# Nanobody mutations at a helical site on a bacterial carrier domain

A leucine projects from a helix of the target, a bacterial carrier domain-containing protein, into a cluster of aromatic and aliphatic side chains on a nanobody binder. All structures and binding effects described here come from computation rather than measurement.

Target sequence: MTYSSEVPIERAGIIELITTSAQDVLQMRDGAGEQLPVLGEETRLIGQGAILDSLGLVSLIVEVEQRLSDELGINLILADERAMSQKRSPFRSIGALADYICDLIAEQGAHA

Starting binder: QLQLVESGGGLVQPGGSLRLSCEASGSVSSINLMAWYRQAPGKQRELVAWIYRGVFIDYADSVKGRFTISRDNAKNTVYLQMNSLRPEDTAIYYCAAYTRRGGKLELHWGKGTPVTVSS

A model of the two together, with the target as the first chain:
């Protein structure tokens, strides 16, 4: 019988990685209130209601890239000019970013 | 430890130009994200520009088209070219770097370099 090689990187795990990274970025900022906002996949990252300013967003992207590399061995570049200039930004929400990461991971596997 | 040293500030007339430098040194393994902030007297510190990996860049609306952030190929020096300076640009300019140490995200600040735009 064939081996079962499910080292799958699941969407839920990617969402948790992004969410905890966003919490870390928020905690780094001085002057935050006594309570951090509740974060989930609907949490906005750009536009109306976004939880981070521009530098906060790119800090999140840096943290996510590093954790994907350190914890999962996955080397992705998430912030490039194409991604940031799209009309439907992959950075619009935690869920959208997770979907984008899952798509990039799938593309890496297809090219292997 | 990581140290950030800004230079290039000074006094300049409106419409003039200055080029700020920020050199990172010390115990850094890799710095991919650097930013310029500024703080005018009596005001909160505000983001001016950031650069990621030498190519990904954004600016505050108030400086777009006038300021250019760039990074040396050696990777540990960031520049802010400030053109068409206005009195409103008067501030202390701070360099900041985002780095990870011991698995934790850290924000590190320079001491600042003063810029005065005045006749």
């Amino acid at each position: 019988m064939t081996y079962s090689s499910e080292v799958p990187i699941e969407r839920a795990g990617i969402i948790e990685l992004i969410t905890t990274s966003a919490q870390d970025v928020l905690q780094m900022r001085d002057g935050a209130g006594e309570q951090l906002p509740v974060l989930g996949e609907e949490t906005r990252l750009i536009g109306q209601g976004a939880i981070l300013d521009s530098l906060g967003l790119v800090s999140l992207i840096v943290e996510v890239e590093q954790r994907l590399s350190d914890e999962l061995g996955i080397n992705l570049i998430l912030a490039d000019e194409r991604a940031m200039s799209q009309k439907r930004s992959p950075f619009r929400s935690i869920g959208a970013l997770a979907d984008y990461i899952c798509d990039l991971i799938a593309e890496q596997g297809a090219h292997a | 430890q990581l140290q950030l040293v800004e230079s290039g500030g000074g006094l300049v007339q409106p419409g003039g130009s200055l080029r700020l430098s920020c050199e990172a040194s010390g115990s850094v393994s890799s710095i991919n994200l650097m930013a310029w902030y500024r703080q005018a007297p009596g005001k909160q510190r505000e983001l001016v520009a950031w650069i990621y990996r030498g190519v990904f860049i954004d600016y505050a609306d108030s400086v777009k088209g006038r300021f250019t952030i760039s990074r040396d190929n050696a990777k540990n020096t960031v520049y802010l070219q400030m053109n068409s300076l206005r009195p409103e640009d008067t501030a202390i300019y701070y360099c900041a770097a985002y780095t990870r140490r011991g698995g934790k995200l850290e924000l590190h600040w320079g001491k600042g370099t003063p810029v005065t735009v005045s006749s």

Numbering is sequential along each chain and follows no antibody scheme. The leucine, target Leu55, initially meets binder Leu33, Tyr37, Leu47, Trp50 and Tyr98. Target Val58 and Val62 extend this nonpolar surface, with Ser54, Glu63 and Glu65 offering polar contacts. Each mutant is made from and compared with the template, the best design so far.

## Leucine 105 to aspartate

Introducing aspartate at this CDR3 position decreases the binder's predicted affinity. Leu105 lies against target Met28, a nonpolar partner that probably suits a carboxylate poorly. The mutant cannot be placed reliably, so its contacts are unknown.

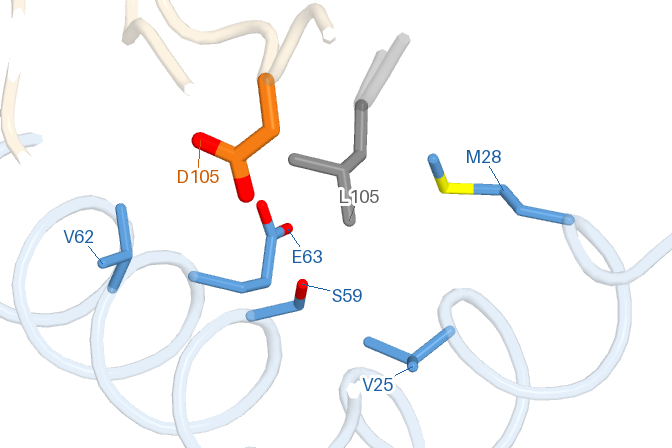
Leucine 105 to aspartate, with the old side chain in gray, the new one in orange and target residues, including Met28 and Glu63, in blue. Here and below, any dashes link polar atoms that lie close in one sampled model; the text goes by what most predictions agree on, which may be fewer bonds.

## Aspartate 58 to phenylalanine

Should phenylalanine replace Asp58 in CDR2, the target is expected to be held more weakly. The aspartate hydrogen bonds to target Ser54, which a phenyl ring cannot do in the same way. That loss is a plausible cause, although the mutant's binding geometry is uncertain.

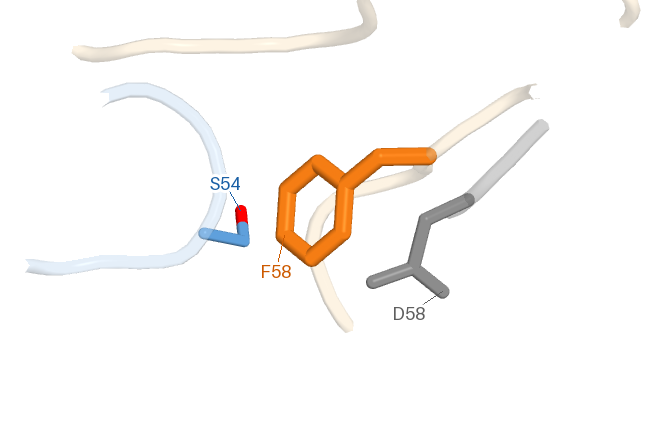
Aspartate 58 to phenylalanine, beside target Ser54.

## Tyrosine 98 to phenylalanine

When phenylalanine is modeled at position 98 in CDR3, the complex is essentially unaffected. Both rings contact target Met28, Leu55 and Ser59, suggesting that the hydroxyl contributes little. The template keeps tyrosine.

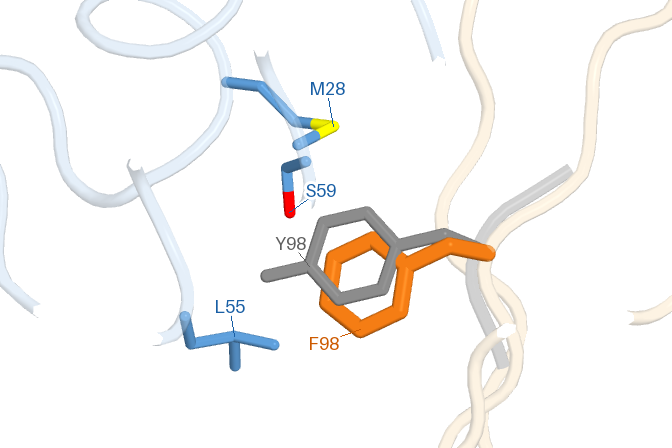
Tyrosine 98 to phenylalanine, with target Met28, Leu55 and Ser59.

## Tyrosine 52 to methionine and glutamate 106 to phenylalanine

Introducing this pair lowers predicted affinity. In the template, Tyr52 of CDR2 covers target Val58, Val62 and Ala79 and hydrogen bonds to Glu65, while Glu106 of CDR3 only grazes target Met28. Losing the ring at 52 may matter, but the mutant has no dependable pose and the two effects cannot be separated.

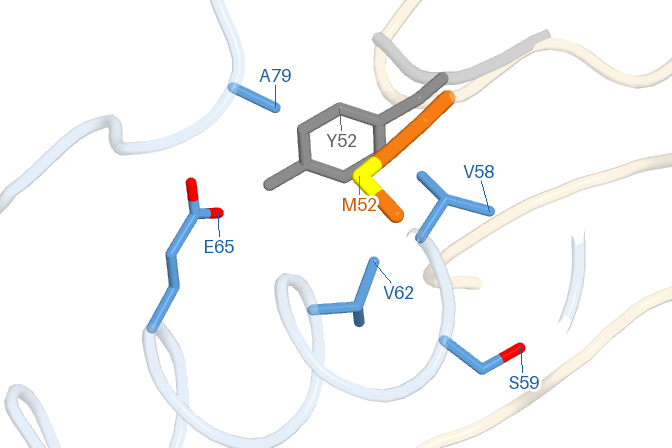
Tyrosine 52 to methionine, overlaid on the template's pose near target Val58, Val62, Glu65 and Ala79.

## Phenylalanine 56 to methionine

With methionine adopted at position 56 in CDR2, the target is predicted to be held more tightly. Phe56 contacts target Ala79, Asp80 and Met84, whereas Met56 retains only Met84. A flexible chain may fit this surface more easily than a rigid ring, though the contacts alone do not explain the gain. This mutant becomes the template.

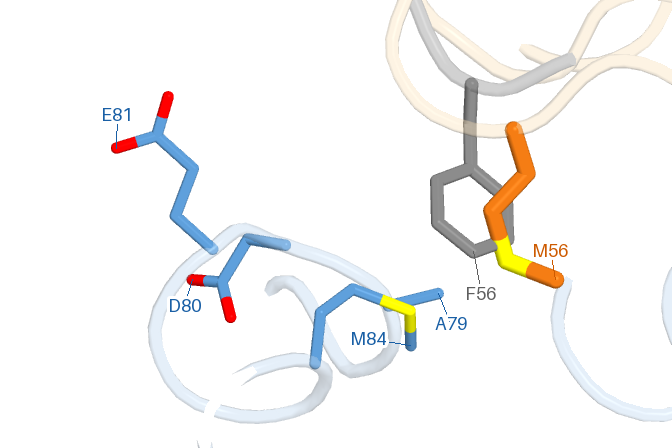
Phenylalanine 56 to methionine, with target Ala79, Asp80, Glu81 and Met84.

## Aspartate 58 to methionine

When methionine is modeled at position 58, the complex is strongly destabilized. The hydrogen bond to target Ser54 gives way to a glancing contact, and new packing between binder Met56 and target Ala79 does not compensate. Together with the phenylalanine mutant, this suggests that Ser54 needs a polar partner here.

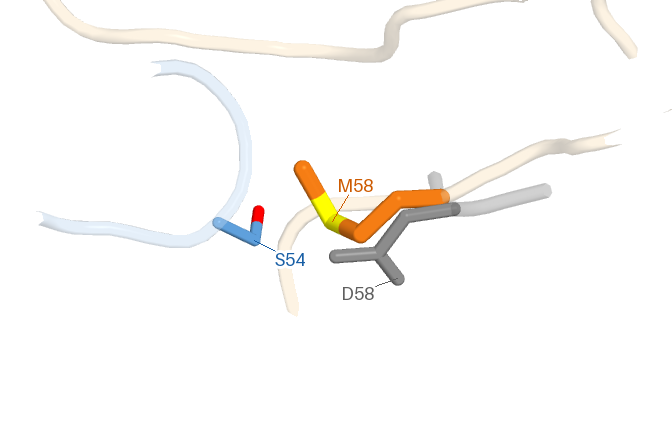
Aspartate 58 to methionine, beside target Ser54.

## Valine 55 to arginine

Introducing arginine at binder position 55 in CDR2 leaves predicted affinity about the same. Valine brushes target Ala79, and arginine brushes both Ala79 and Asp80 without forming a salt bridge. Binder Arg100 also gains packing against target Glu63, with no evident net benefit. Valine stays.

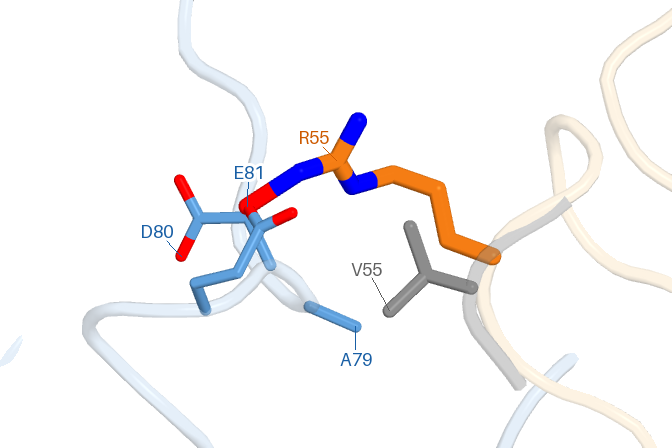
Valine 55 to arginine, near target Ala79, Asp80 and Glu81.

## Tryptophan 50 to asparagine and leucine 105 to threonine

Should both mutations be adopted, the predicted hold on the target becomes much weaker. Trp50 of CDR2 spans target Ser54, Leu55 and Val58, and binder Leu105 rests on target Met28 and Glu63. Smaller polar side chains probably give up much of this packing, but no reliable pose emerges and neither mutation is tested alone.

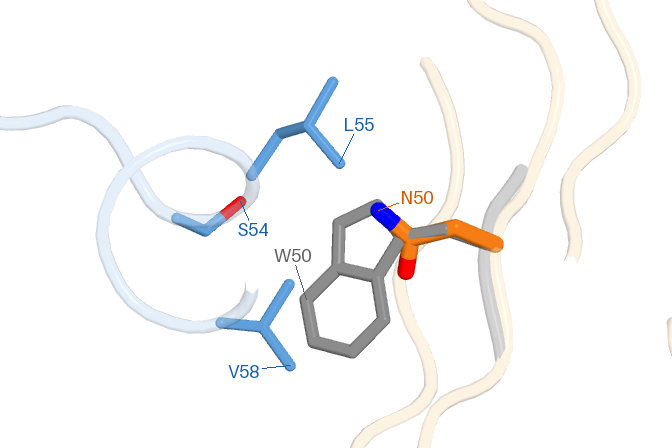
Tryptophan 50 to asparagine, overlaid on the template's pose near target Ser54, Leu55 and Val58.

## Leucine 33 to asparagine and leucine 105 to valine

When these mutations are modeled together, the complex is greatly destabilized. Leu33 of CDR1 sits against target Val58, Ser59 and Val62, a largely nonpolar patch where an amide is likely to fit poorly. Valine at 105 stays hydrophobic but has less reach toward target Met28 and Glu63. Either change could be responsible, and the mutant's contacts remain unresolved.

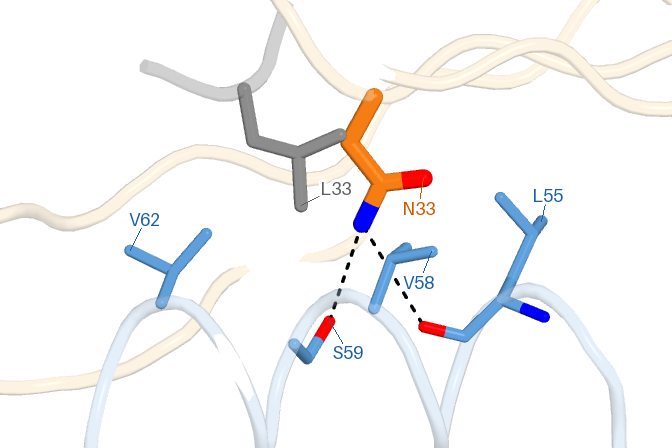
Leucine 33 to asparagine, with target Leu55, Val58, Ser59 and Val62.

## Tyrosine 98 to isoleucine

Introducing isoleucine at position 98 increases predicted affinity. In the current template Tyr98 contacts only target Leu55, whereas Ile98 also reaches Met28. Binder Ala35 and Tyr37 gain contact with target Leu55, and binder Met56 with target Ala79. In exchange, binder Leu33 loses target Val62, and binder Tyr52 loses target Val58 and Ile61. The more compact side chain may let the binder close around Leu55. The mutation is carried forward.

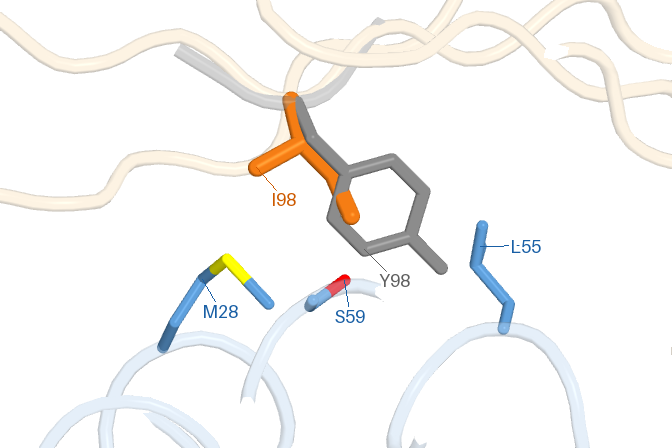
Tyrosine 98 to isoleucine, with the old binder overlaid on the new pose near target Met28, Leu55 and Ser59.

## Tyrosine 52 to phenylalanine

Should phenylalanine replace Tyr52, the target is expected to be held far more weakly. The ring keeps target Val62 and trades Ala79 for Val58. Tyr52 shows no hydrogen bond to target Glu65 in this template, so the contacts do not account for so large a loss.

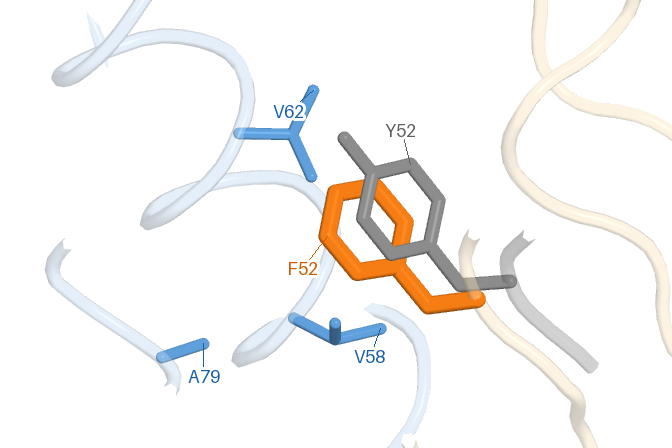
Tyrosine 52 to phenylalanine, with target Val58, Val62 and Ala79.

## Leucine 105 to methionine

When methionine is modeled at position 105, the stability of the complex hardly changes. It preserves leucine's contacts with target Asp24, Val25 and Glu63 but loses Met28. A hydrophobic chain of similar size appears sufficient, and the template keeps leucine.

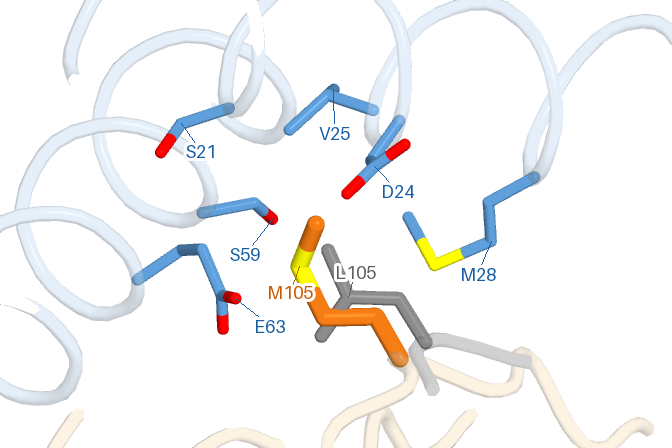
Leucine 105 to methionine, with target Asp24, Val25, Met28 and Glu63.

## Tyrosine 52 to phenylalanine and leucine 107 to proline

Introducing these mutations together raises predicted affinity. Phe52 keeps tyrosine's contacts with target Val62 and Ala79 and adds Val58. In CDR3, Leu107 touches target Met28, while Pro107 has no persistent partner on the target. The binder also shifts: its Ile31 meets target Val62, its Arg53 forms a salt bridge with Glu65, and its Val55 meets Asp80. Binder Ala35 and Tyr37 lose target Leu55, and binder Ile98 loses target Met28.

Phe52 alone is strongly unfavorable in the same template, so the reversal depends on the proline, perhaps because it constrains CDR3 and reseats the binder. Proline is not tested alone, and both mutations enter the template.

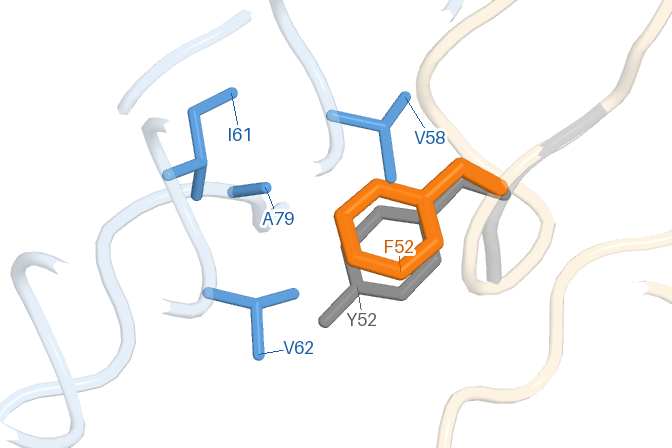
Tyrosine 52 to phenylalanine, with the old binder overlaid on the new pose near target Val58, Ile61, Val62 and Ala79.

## Glycine 103 to tyrosine

With tyrosine adopted at this CDR3 position, the target is predicted to be held about as tightly. Glycine scarcely reaches target Met28, whereas tyrosine lies against Asp24, Met28 and Glu63 and hydrogen bonds to Asp24. The cost of burying polar groups or replacing a flexible glycine may offset these contacts. Glycine is retained.

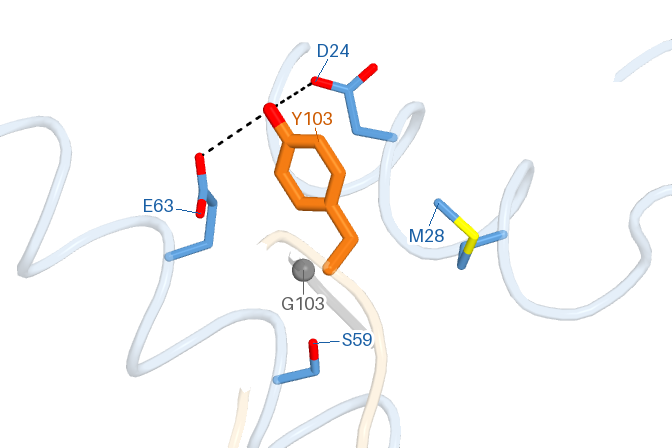
Glycine 103 to tyrosine, with target Asp24, Met28, Ser59 and Glu63.

## Isoleucine 98 to valine

When valine is modeled at position 98, the complex is destabilized. Ile98 reaches target Leu55, but valine, one carbon smaller, makes no lasting target contact. The position appears to favor a side chain more compact than a ring yet long enough to meet Leu55.

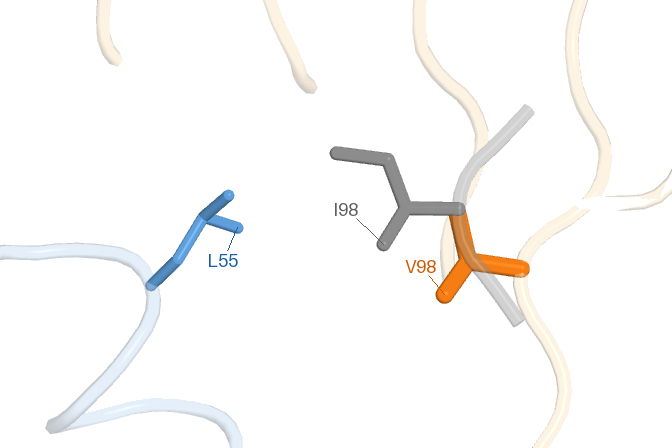
Isoleucine 98 to valine, beside target Leu55.

## Leucine 33 to tyrosine and arginine 100 to phenylalanine

Introducing both aromatic residues sharply decreases predicted affinity. Leu33 contacts target Leu55, whereas Tyr33 meets Val58 and hydrogen bonds to Ser54. In CDR3, Phe100 keeps target Val62 and adds Val58 but forfeits arginine's salt bridge with Glu63. Binder Phe52 gains target Ile61, yet binder Leu47 and Trp50 lose target Leu55, and binder Ile31 loses target Val62. Both the uncovering of Leu55 and the missing salt bridge may contribute, and the template is unchanged.

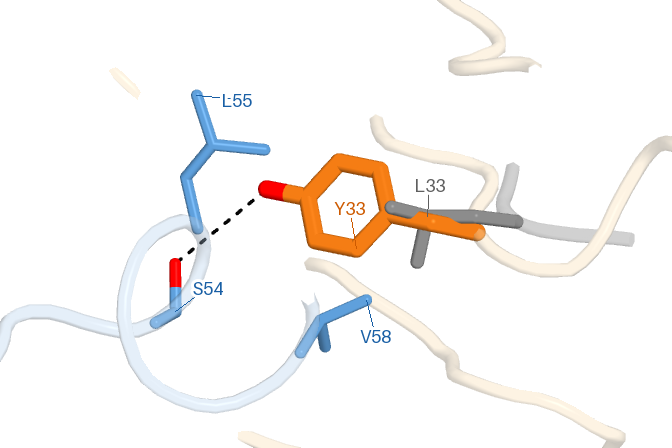
Leucine 33 to tyrosine, with target Ser54, Leu55 and Val58.

## The resulting design and the target's preferences

The best design carries phenylalanine 56 to methionine, tyrosine 98 to isoleucine, tyrosine 52 to phenylalanine and leucine 107 to proline. Its interface is modeled with confidence, and its predicted binding is far better than that of the starting binder.

Best design: QLQLVESGGGLVQPGGSLRLSCEASGSVSSINLMAWYRQAPGKQRELVAWIFRGVMIDYADSVKGRFTISRDNAKNTVYLQMNSLRPEDTAIYYCAAITRRGGKLEPHWGKGTPVTVSS

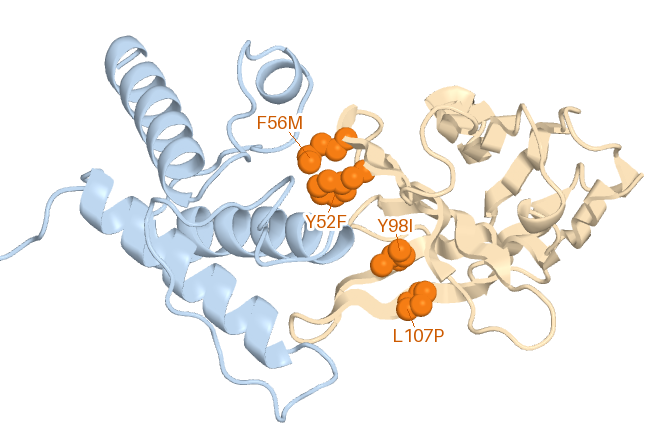
The whole complex, with the target in pale blue, the binder in pale orange and side chains that differ from the start as orange spheres.

The predictions favor hydrophobic cover for target Leu55, supplied by binder Leu33, Leu47, Trp50, Ile98 and Leu105. Isoleucine is preferred to tyrosine or valine at 98, and either leucine or methionine serves at 105. Methionine is preferred to phenylalanine at 56, where it ends up among target Ile61, Ala79, Met84 and Phe91. An aromatic ring at 52 covers target Val58, Val62 and Ala79, with phenylalanine favored only alongside binder Pro107.

Around this core, the favored design pairs binder Asp58 and Trp50 with target Ser54, and binder Arg53, Arg100 and Lys104 with target Glu65, Glu63 and Asp30, respectively, although no salt bridge is tested in isolation. Larger residues at binder positions 55 and 103 bring no predicted gain. The predictions disfavor nonpolar replacements for Asp58, aspartate at 105, and combinations that put small polar residues at 33 or 50 or pull the binder's packing away from target Leu55.